# Designing a minibinder for an Apea-like HEPN domain

The target is an Apea-like HEPN domain-containing protein from Mesorhizobium.

Target sequence: MERPKSVSEMLERYDSDFYEPIGRLIMQFGFLEFHIDHWLSALGADQPKLRKANNLNNKITLYGQIIDQHTTEPNDLAERDRLVQQMRELNTFRNRVVHGPWSVYLGEKKAWQKLSVNRQNATHQFFEVTADVIRAAASDLAKIQVEASHFAFGFLVPKKA

Starting binder: EREEILRELRELARETKSEKVRSWLEYIIEKVEEYARSGDPILDRKMLQYARSAIFTVRESMR

Co-folded model of the target and the binder:
Amino acid sequence: MERPKSVSEMLERYDSDFYEPIGRLIMQFGFLEFHIDHWLSALGADQPKLRKANNLNNKITLYGQIIDQHTTEPNDLAERDRLVQQMRELNTFRNRVVHGPWSVYLGEKKAWQKLSVNRQNATHQFFEVTADVIRAAASDLAKIQVEASHFAFGFLVPKKA
Amino acid sequence: EREEILRELRELARETKSEKVRSWLEYIIEKVEEYARSGDPILDRKMLQYARSAIFTVRESMR
């Protein structure tokens, strides 16, 4: 992996490699939050709880909880759990991308985020992020959002008598 | 605006191979039309915004 030779080259690599994938990811999370708000309203979520849910992770939790009001079937609850877990994992990834310090010294297509996970044993964790990984996350999020929306839709359709 | 959104939703519903996606798009089409008839311009606008975001999401999911 080749290090950039100057600050100017470093900034060019960052600008050209990551802005578009980060933009896709951010836009898709905005759409996820809007769709979750729609499904919570359509499924009858408690208005005080909705007003208190001021971030996406809280809304994902409410999405999972509202399903308990619409089904007791084990297959439905397992699907709910899968969808909630996948949305949380992708949201955790988004938070790492948005909030972490970036280093471009690792090369044109890579960045590192330093994580300090335990001061008692002086360990640090890094994760490697490429533009392709960010693009894949945006695509995965869109697929999960379609699945979560279809799943919620199933509880709005009256069962045949 | 509404007619273009409906046209695009119907096109996606015909093109997709996923029954889950098709069912969801058909729900959205029904709600767009229902809210247009409702006489509530706030609900109508919100449903159109939801429909636009759904079109984008479906296209992104197909990449």

All structures and binding outcomes here are computed; none has been measured.

## Binder helices 2 and 3

Step 1. Does S23E/Q49L/T57I improve complementarity with the target?

Prediction: Yes, modelled binding improves, and this becomes the working design. In binder helix 3, Ile57 gives up threonine's hydrogen bonds to target Gln28 and Gln145, but keeps packing on Ala142 and Gln145 and adds Phe31 and His35. Binder Leu49 meets target Phe34, as glutamine did. In helix 2, Glu23 hydrogen-bonds to target His150, which serine only grazed. Greasier packing and the longer polar reach may both help.

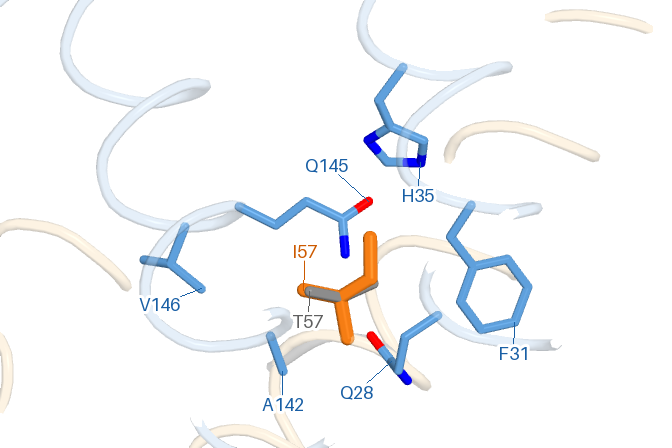
T57I near target Gln28, Phe31, His35, Ala142 and Gln145, with the old side chain gray, the new one orange and target residues blue. Dashes in these pictures mark polar contacts in a single prediction; the discussion ignores those that don't recur across predictions.

Step 2. Would you expect S18N/V32I to destabilise the complex?

Prediction: No, the complex is likely stabilised, and both substitutions are kept. Binder positions 18, in a loop, and 32, in helix 2, make no steady target contact before or after. Binder Val21 gains packing on target Val146, so any benefit is probably indirect.

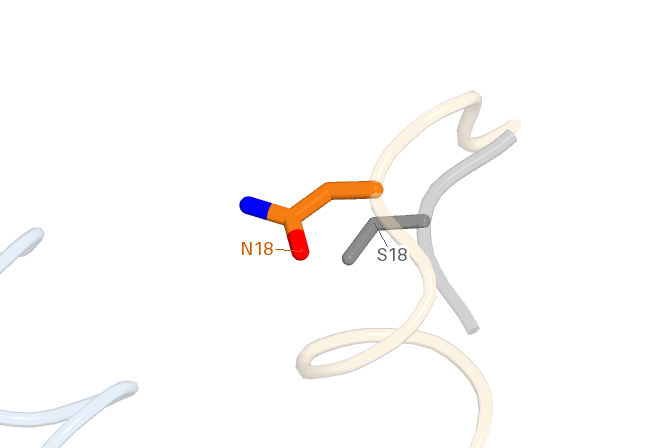
S18N, with no target residue close enough to draw.

## The binder's aromatic side chains

Step 3. Does K20N/Y27F/F56L weaken or strengthen association with the target?

Prediction: It is expected to weaken it greatly, and the working design stands. No reliable placement emerges. In the working design, binder Lys20 rests on target His150, Tyr27 on Trp39 and Phe153, and Phe56 on Phe31. Removing Lys20's charge near target Arg82 might seem useful, but all three side chains also shrink, and their effects cannot be separated.

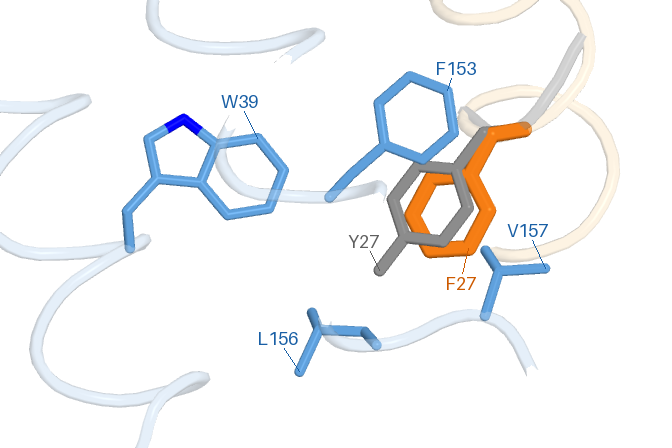
Y27F laid onto the earlier pose, near target Trp39, Phe153, Leu156 and Val157.

Step 4. What is V21A/Y50L/F56P likely to do to binding?

Prediction: Likely enhance it, so all three carry forward. Binder Leu50 retains packing on target His35 and His38 but loses tyrosine's contact with Phe34 and hydrogen bond to Trp39. Binder Pro56 still meets target Phe31, Ala21 only brushes Val146, and Tyr27 gains Val157. Proline usually strains a helix, and the contacts do not explain the gain; smaller side chains may let the binder settle better.

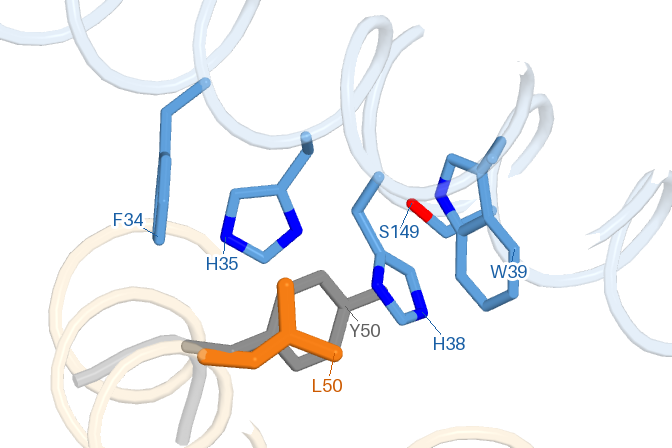
Y50L beside target Phe34, His35, His38 and Trp39.

Step 5. Does Y27R/A54V/R63M give a better fit to the target?

Prediction: No, computed binding worsens, and the variant is dropped. Binder Tyr27 covers target Trp39, Phe153 and Val157, whereas arginine keeps only Phe153, plausibly a poor trade on a hydrophobic patch. Binder position 54 skims target His35 either way. At the binder's tail, Met63 still packs on target Arg24 and removes a like-charge pairing, but any benefit is outweighed.

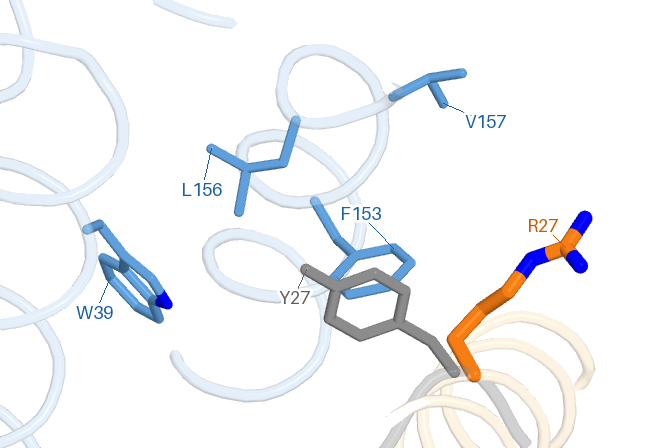
Y27R beside target Trp39, Phe153 and Val157.

## Along binder helix 3

Step 6. Should N18I/E60L make the complex less stable?

Prediction: Yes, it is likely much less stable, so neither substitution stays. Binder Glu60 forms a salt bridge with target Arg24 and packs on Gln28, Ala138 and Ala142. Leucine cannot pair with that charge and ends up on Phe34 as the pose shifts. Binder Lys20 and Glu23 lose their contacts with target His150, while position 18 remains marginal. The salt bridge may help hold the binder in register.

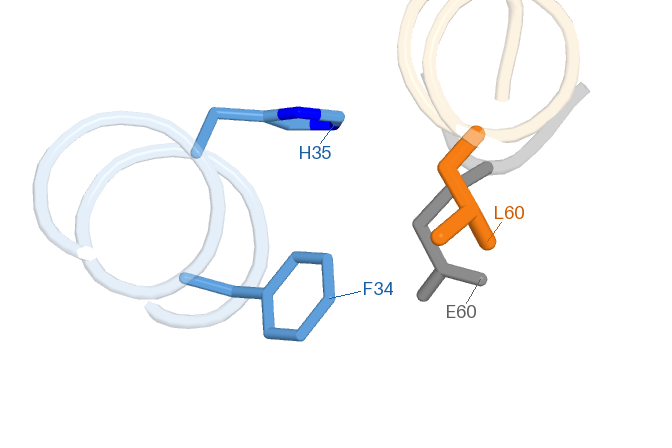
E60L near target Phe34 and His35, with the old binder laid onto the new pose.

Step 7. Is association stronger or weaker with Y27I/E60M?

Prediction: Far weaker in the model, and the working design is unchanged. Binder Met60 lies on target Gln28 and Phe31 with no salt bridge, and Arg63 leaves target Arg24. Binder Ile27 abandons the patch around target Trp39 and just grazes His150. Two separate anchors seem to give way together.

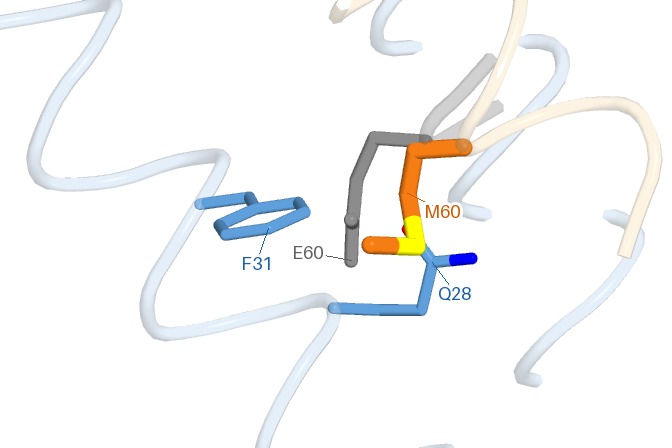
E60M near target Gln28 and Phe31, with the old binder laid onto the new pose.

Step 8. How is Y27M/S53F likely to affect binding?

Prediction: It likely diminishes it, and is set aside. Binder Phe53 packs on target Phe31 and Phe34, as serine already does, but cannot make serine's hydrogen bond to His35. Binder Trp24 also loses target His35, and Met27 keeps only Phe153 from tyrosine's patch. The extra bulk at 53 buys no new partner.

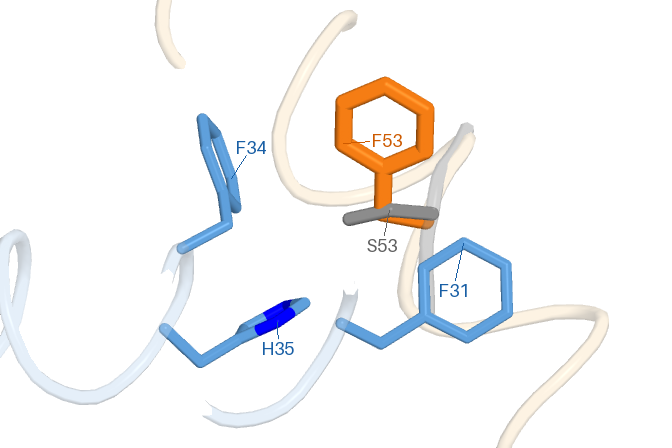
S53F beside target Phe31, Phe34 and His35.

Step 9. Does E23S/E60G make the two surfaces more complementary?

Prediction: No, modelled binding worsens sharply, with no dependable pose, and the pair is discarded. Binder Glu23 reaches target His150, and Glu60 reaches Arg24; serine and glycine have neither the length nor the charge. Since the starting binder docks with Ser23, position 60 is the likelier cause.

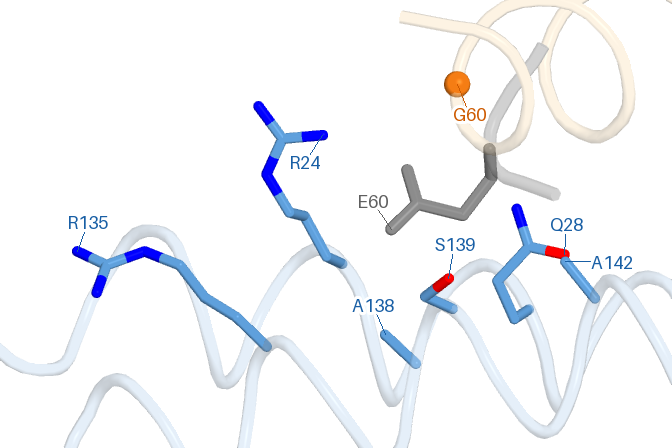
E60G laid onto the earlier pose, near target Arg24, Gln28, Ala138 and Ala142.

Step 10. Would S53T/E60D/S61A be expected to unsettle the complex?

Prediction: Yes, it is likely heavily destabilised, and the working design stays. The binder's position becomes uncertain, although each substitution looks conservative. Binder Asp60 may be too short to reach target Arg24. Thr53 adds a branch where serine bonds to target His35, and Ala61 removes a hydroxyl beside target Ala142 and Lys143.

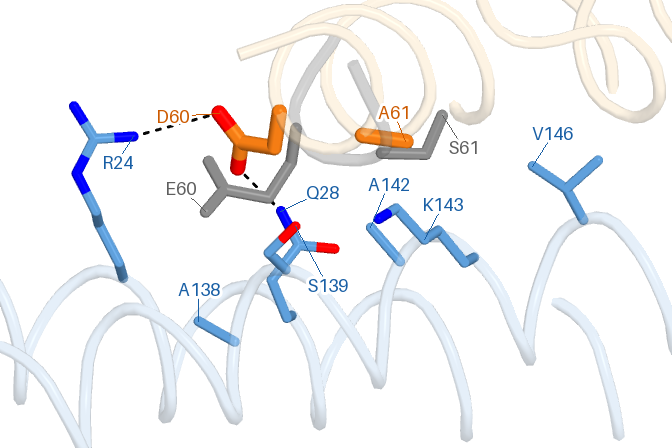
E60D and S61A near target Arg24, Gln28, Ala138, Ala142 and Lys143.

## Binder helix 1 and the contact helices

Step 11. Does E4R/I28L loosen or tighten the association?

Prediction: It is expected to tighten it, and becomes the working design. Binder position 4, in helix 1, and position 28, in helix 2, have no lasting target contact in either form, so the interface offers no explanation. Leucine favors helices more than isoleucine does and might steady the fold, though the charge reversal could matter too.

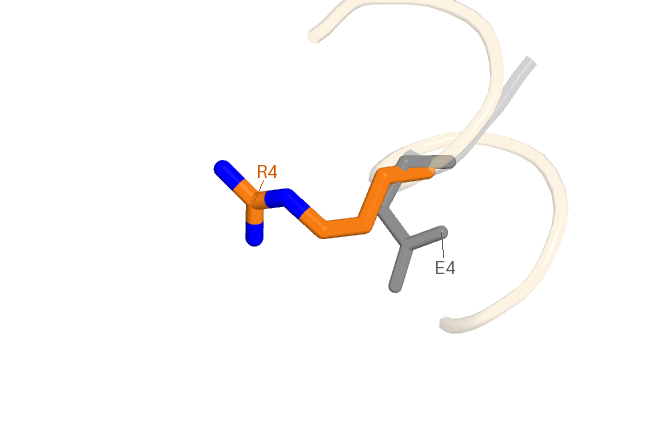
E4R, with no target residue near enough to show.

Step 12. What would W24V/E60D probably do to binding?

Prediction: Likely diminish it severely, so it goes no further. No convincing complex forms. Binder Trp24 spans target His35, Val146, Ser149 and Phe153, a surface valine is too small to cover. Binder Asp60 again shortens the partner of target Arg24, and either change could account for the loss.

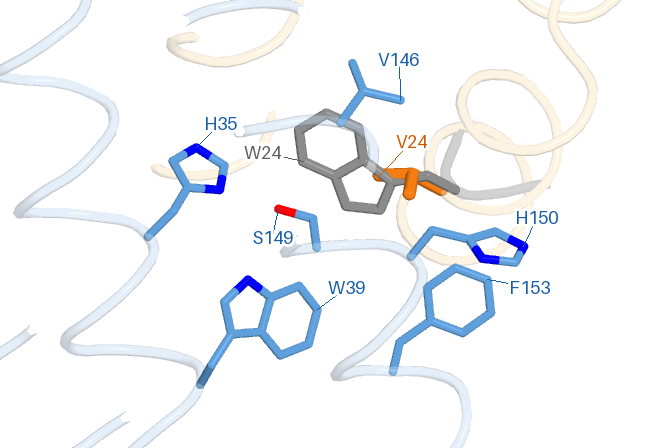
W24V laid onto the earlier pose, near target His35, Val146, Ser149 and Phe153.

Step 13. Does E23G/M47A/P56F improve the match at the interface?

Prediction: No, computed binding declines, and the substitutions are dropped. Binder Gly23 loses the hydrogen bond to target His150 and may loosen helix 2. Restored Phe56 meets only target Phe31, just as proline does. Binder Ala47 loses methionine's faint touch on target His38, and a new hydrogen bond from binder Lys46 to that histidine apparently does not compensate.

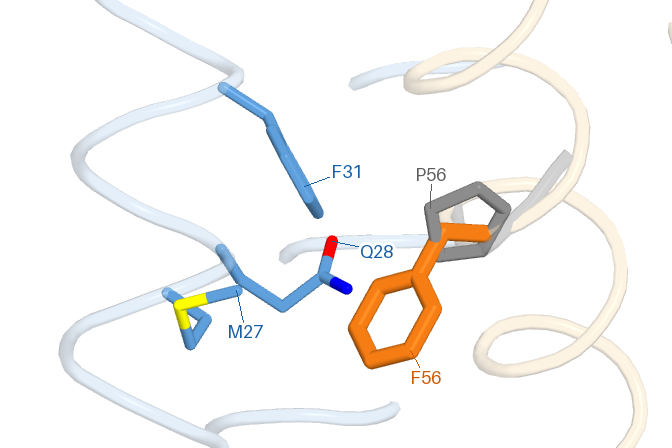
P56F beside target Met27, Gln28 and Phe31.

Step 14. Would you expect S53A/P56E/I57T to cost the complex stability?

Prediction: Yes, it is likely destabilised, and the working design holds. Binder Thr57 recovers its hydrogen bonds to target Gln28 and Gln145 but gives up packing on Phe31 and His35. Binder Ala53 loses the hydrogen bond to target His35, and Glu56 sets a charge against Phe31. Together with step 1, this suggests that nonpolar packing suits position 57, though neither step isolates it.

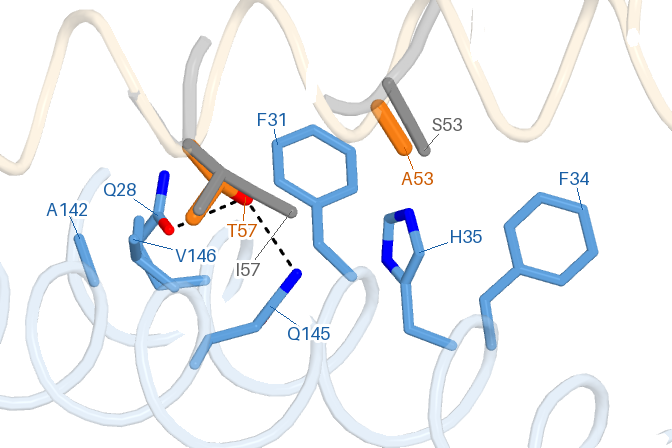
I57T and S53A near target Gln28, Phe31, His35, Ala142 and Gln145.

Step 15. Does P56V/V58E strengthen or weaken the association?

Prediction: It weakens modelled association greatly, and is not kept. Binder Val56 still meets target Phe31. Glu58, replacing a valine at the fringe, packs on target Val146 and hydrogen-bonds to His150. Meanwhile binder Glu23 loses its own bond to His150, Trp24 shifts off Val146, and Tyr27 leaves Trp39. The new contacts appear to displace better ones.

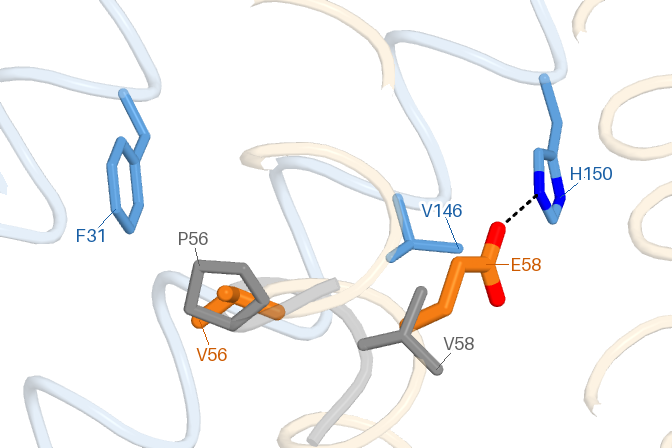
P56V and V58E near target Phe31, Val146 and His150.

## The centre and edges of the interface

Step 16. What effect is K20T/W24H likely to have on binding?

Prediction: Likely a steep loss, with no settled pose, so the working design remains. Histidine is aromatic, but smaller and more polar than binder Trp24, and probably cannot span target His35 to Phe153. Binder Thr20 also lacks the long chain that lysine lays on target His150.

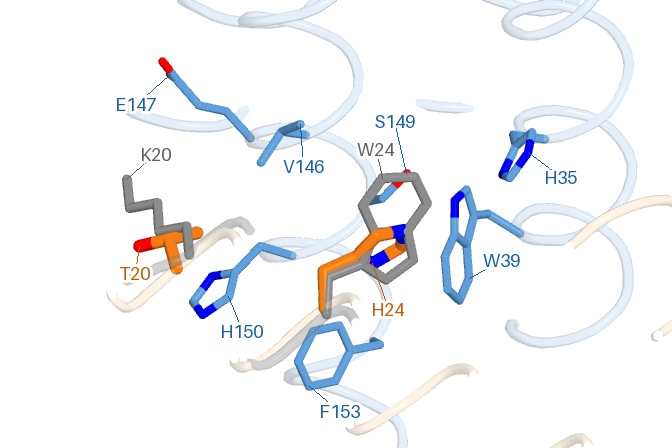
W24H and K20T laid onto the earlier pose, near target His35, Val146, Ser149, His150 and Phe153.

Step 17. Does A21L/L50I/I57H improve complementarity?

Prediction: No, expected binding is far worse, and the variant is set aside. It cannot be placed with confidence. Binder His57 brings a polar ring to isoleucine's site between target Phe31 and Ala142. Ile50 moves the side-chain branch nearer the backbone, which hydrogen-bonds to target His35, and Leu21 adds bulk near target Val146. Any of these could spoil the fit.

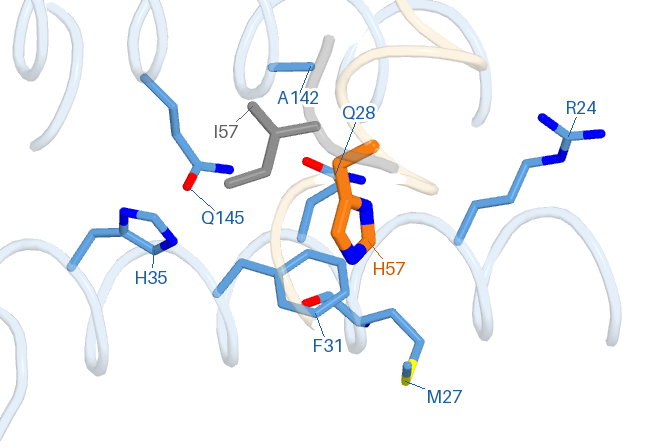
I57H laid onto the earlier pose, near target Phe31, His35, Ala142 and Gln145.

Step 18. Is A21Y/W24M/L50M likely to destabilise the complex?

Prediction: Yes, and markedly; no trustworthy pose appears, and none of these is retained. Binder Met24 is hydrophobic but lacks tryptophan's broad, flat face. Tyr21 may crowd target Val146, and Met50 is more flexible than the leucine against target Phe34, His35 and His38.

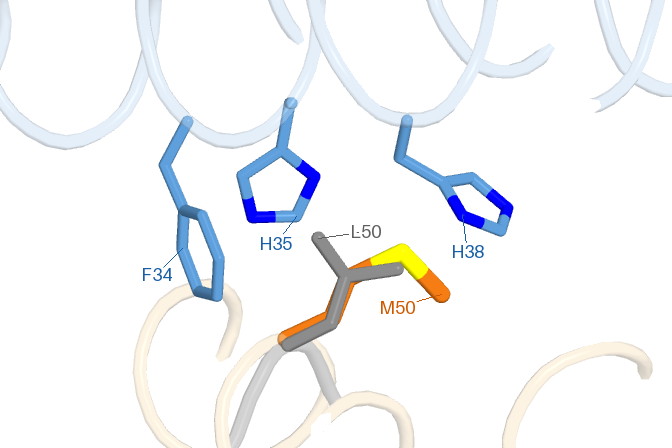
L50M laid onto the earlier pose, near target Phe34, His35 and His38.

Step 19. Does L49F/R63F weaken or strengthen the pairing with the target?

Prediction: It is expected to weaken it greatly, so the working design stands. In that design, binder Leu49 lies on target Phe34 and Arg63 on target Arg24. Rings could in principle stack on both, and a like-charge pairing disappears, yet no credible pose emerges. The earlier contacts do not show why.

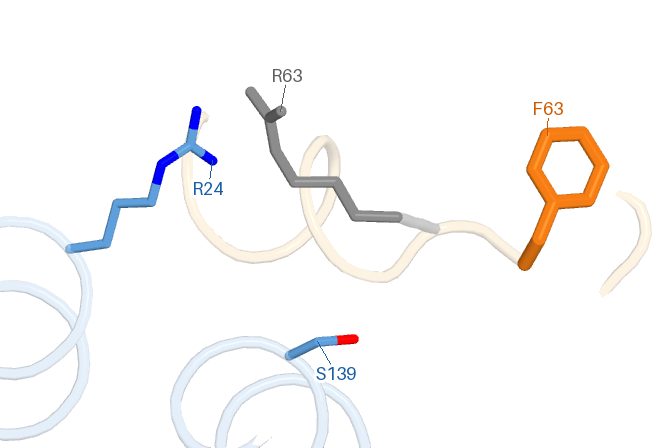
R63F laid onto the earlier pose, near target Arg24 and Ser139.

## What the target wants

The best design comes from step 11 and also carries the substitutions of steps 1, 2 and 4. It is predicted to bind far better than the starting binder, with a confidently modelled interface.

Final binder: ERERILRELRELARETKNEKAREWLEYLIEKIEEYARSGDPILDRKMLLLARSAIPIVRESMR

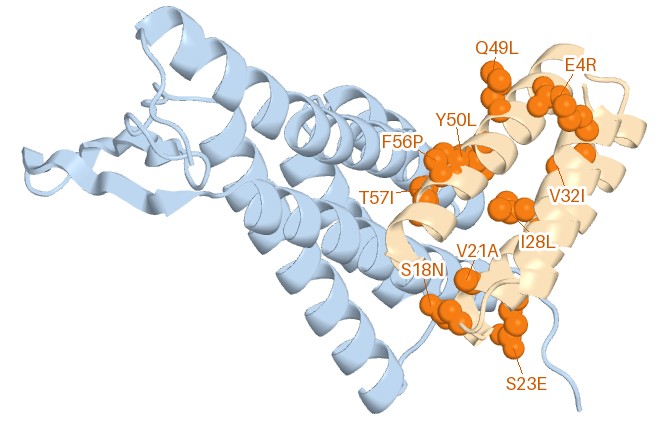
The whole final complex, with the target pale blue, the binder pale orange and side chains that differ from the start as orange spheres.

The predictions favor a largely nonpolar face held by a few polar contacts. Because substitutions always come in groups, each preference is an inference.

On binder helix 2, they favor a broad aromatic, Trp24, across target His35, Val146, Ser149 and Phe153, with Tyr27 on Trp39 and Phe153. Binder Lys20 and Glu23 supply long side chains for target His150, and nearby position 21 does well with alanine.

On helix 3, they favor leucines at 49 and 50 around target Phe34, His35 and His38, a small hydrogen-bonding Ser53 for His35, compact Pro56 on Phe31, and hydrophobic Ile57 between Phe31 and Ala142. Binder Glu60 offers both the charge and the reach for target Arg24, with Ser61 packing on Ala142 and Lys143.

The predictions argue against replacing binder Trp24, Tyr27 or Glu60, even with close relatives, since every variant that does so fares worse. They also discourage bulk at binder positions 21 and 53, and a glutamate at 58 that competes for target His150.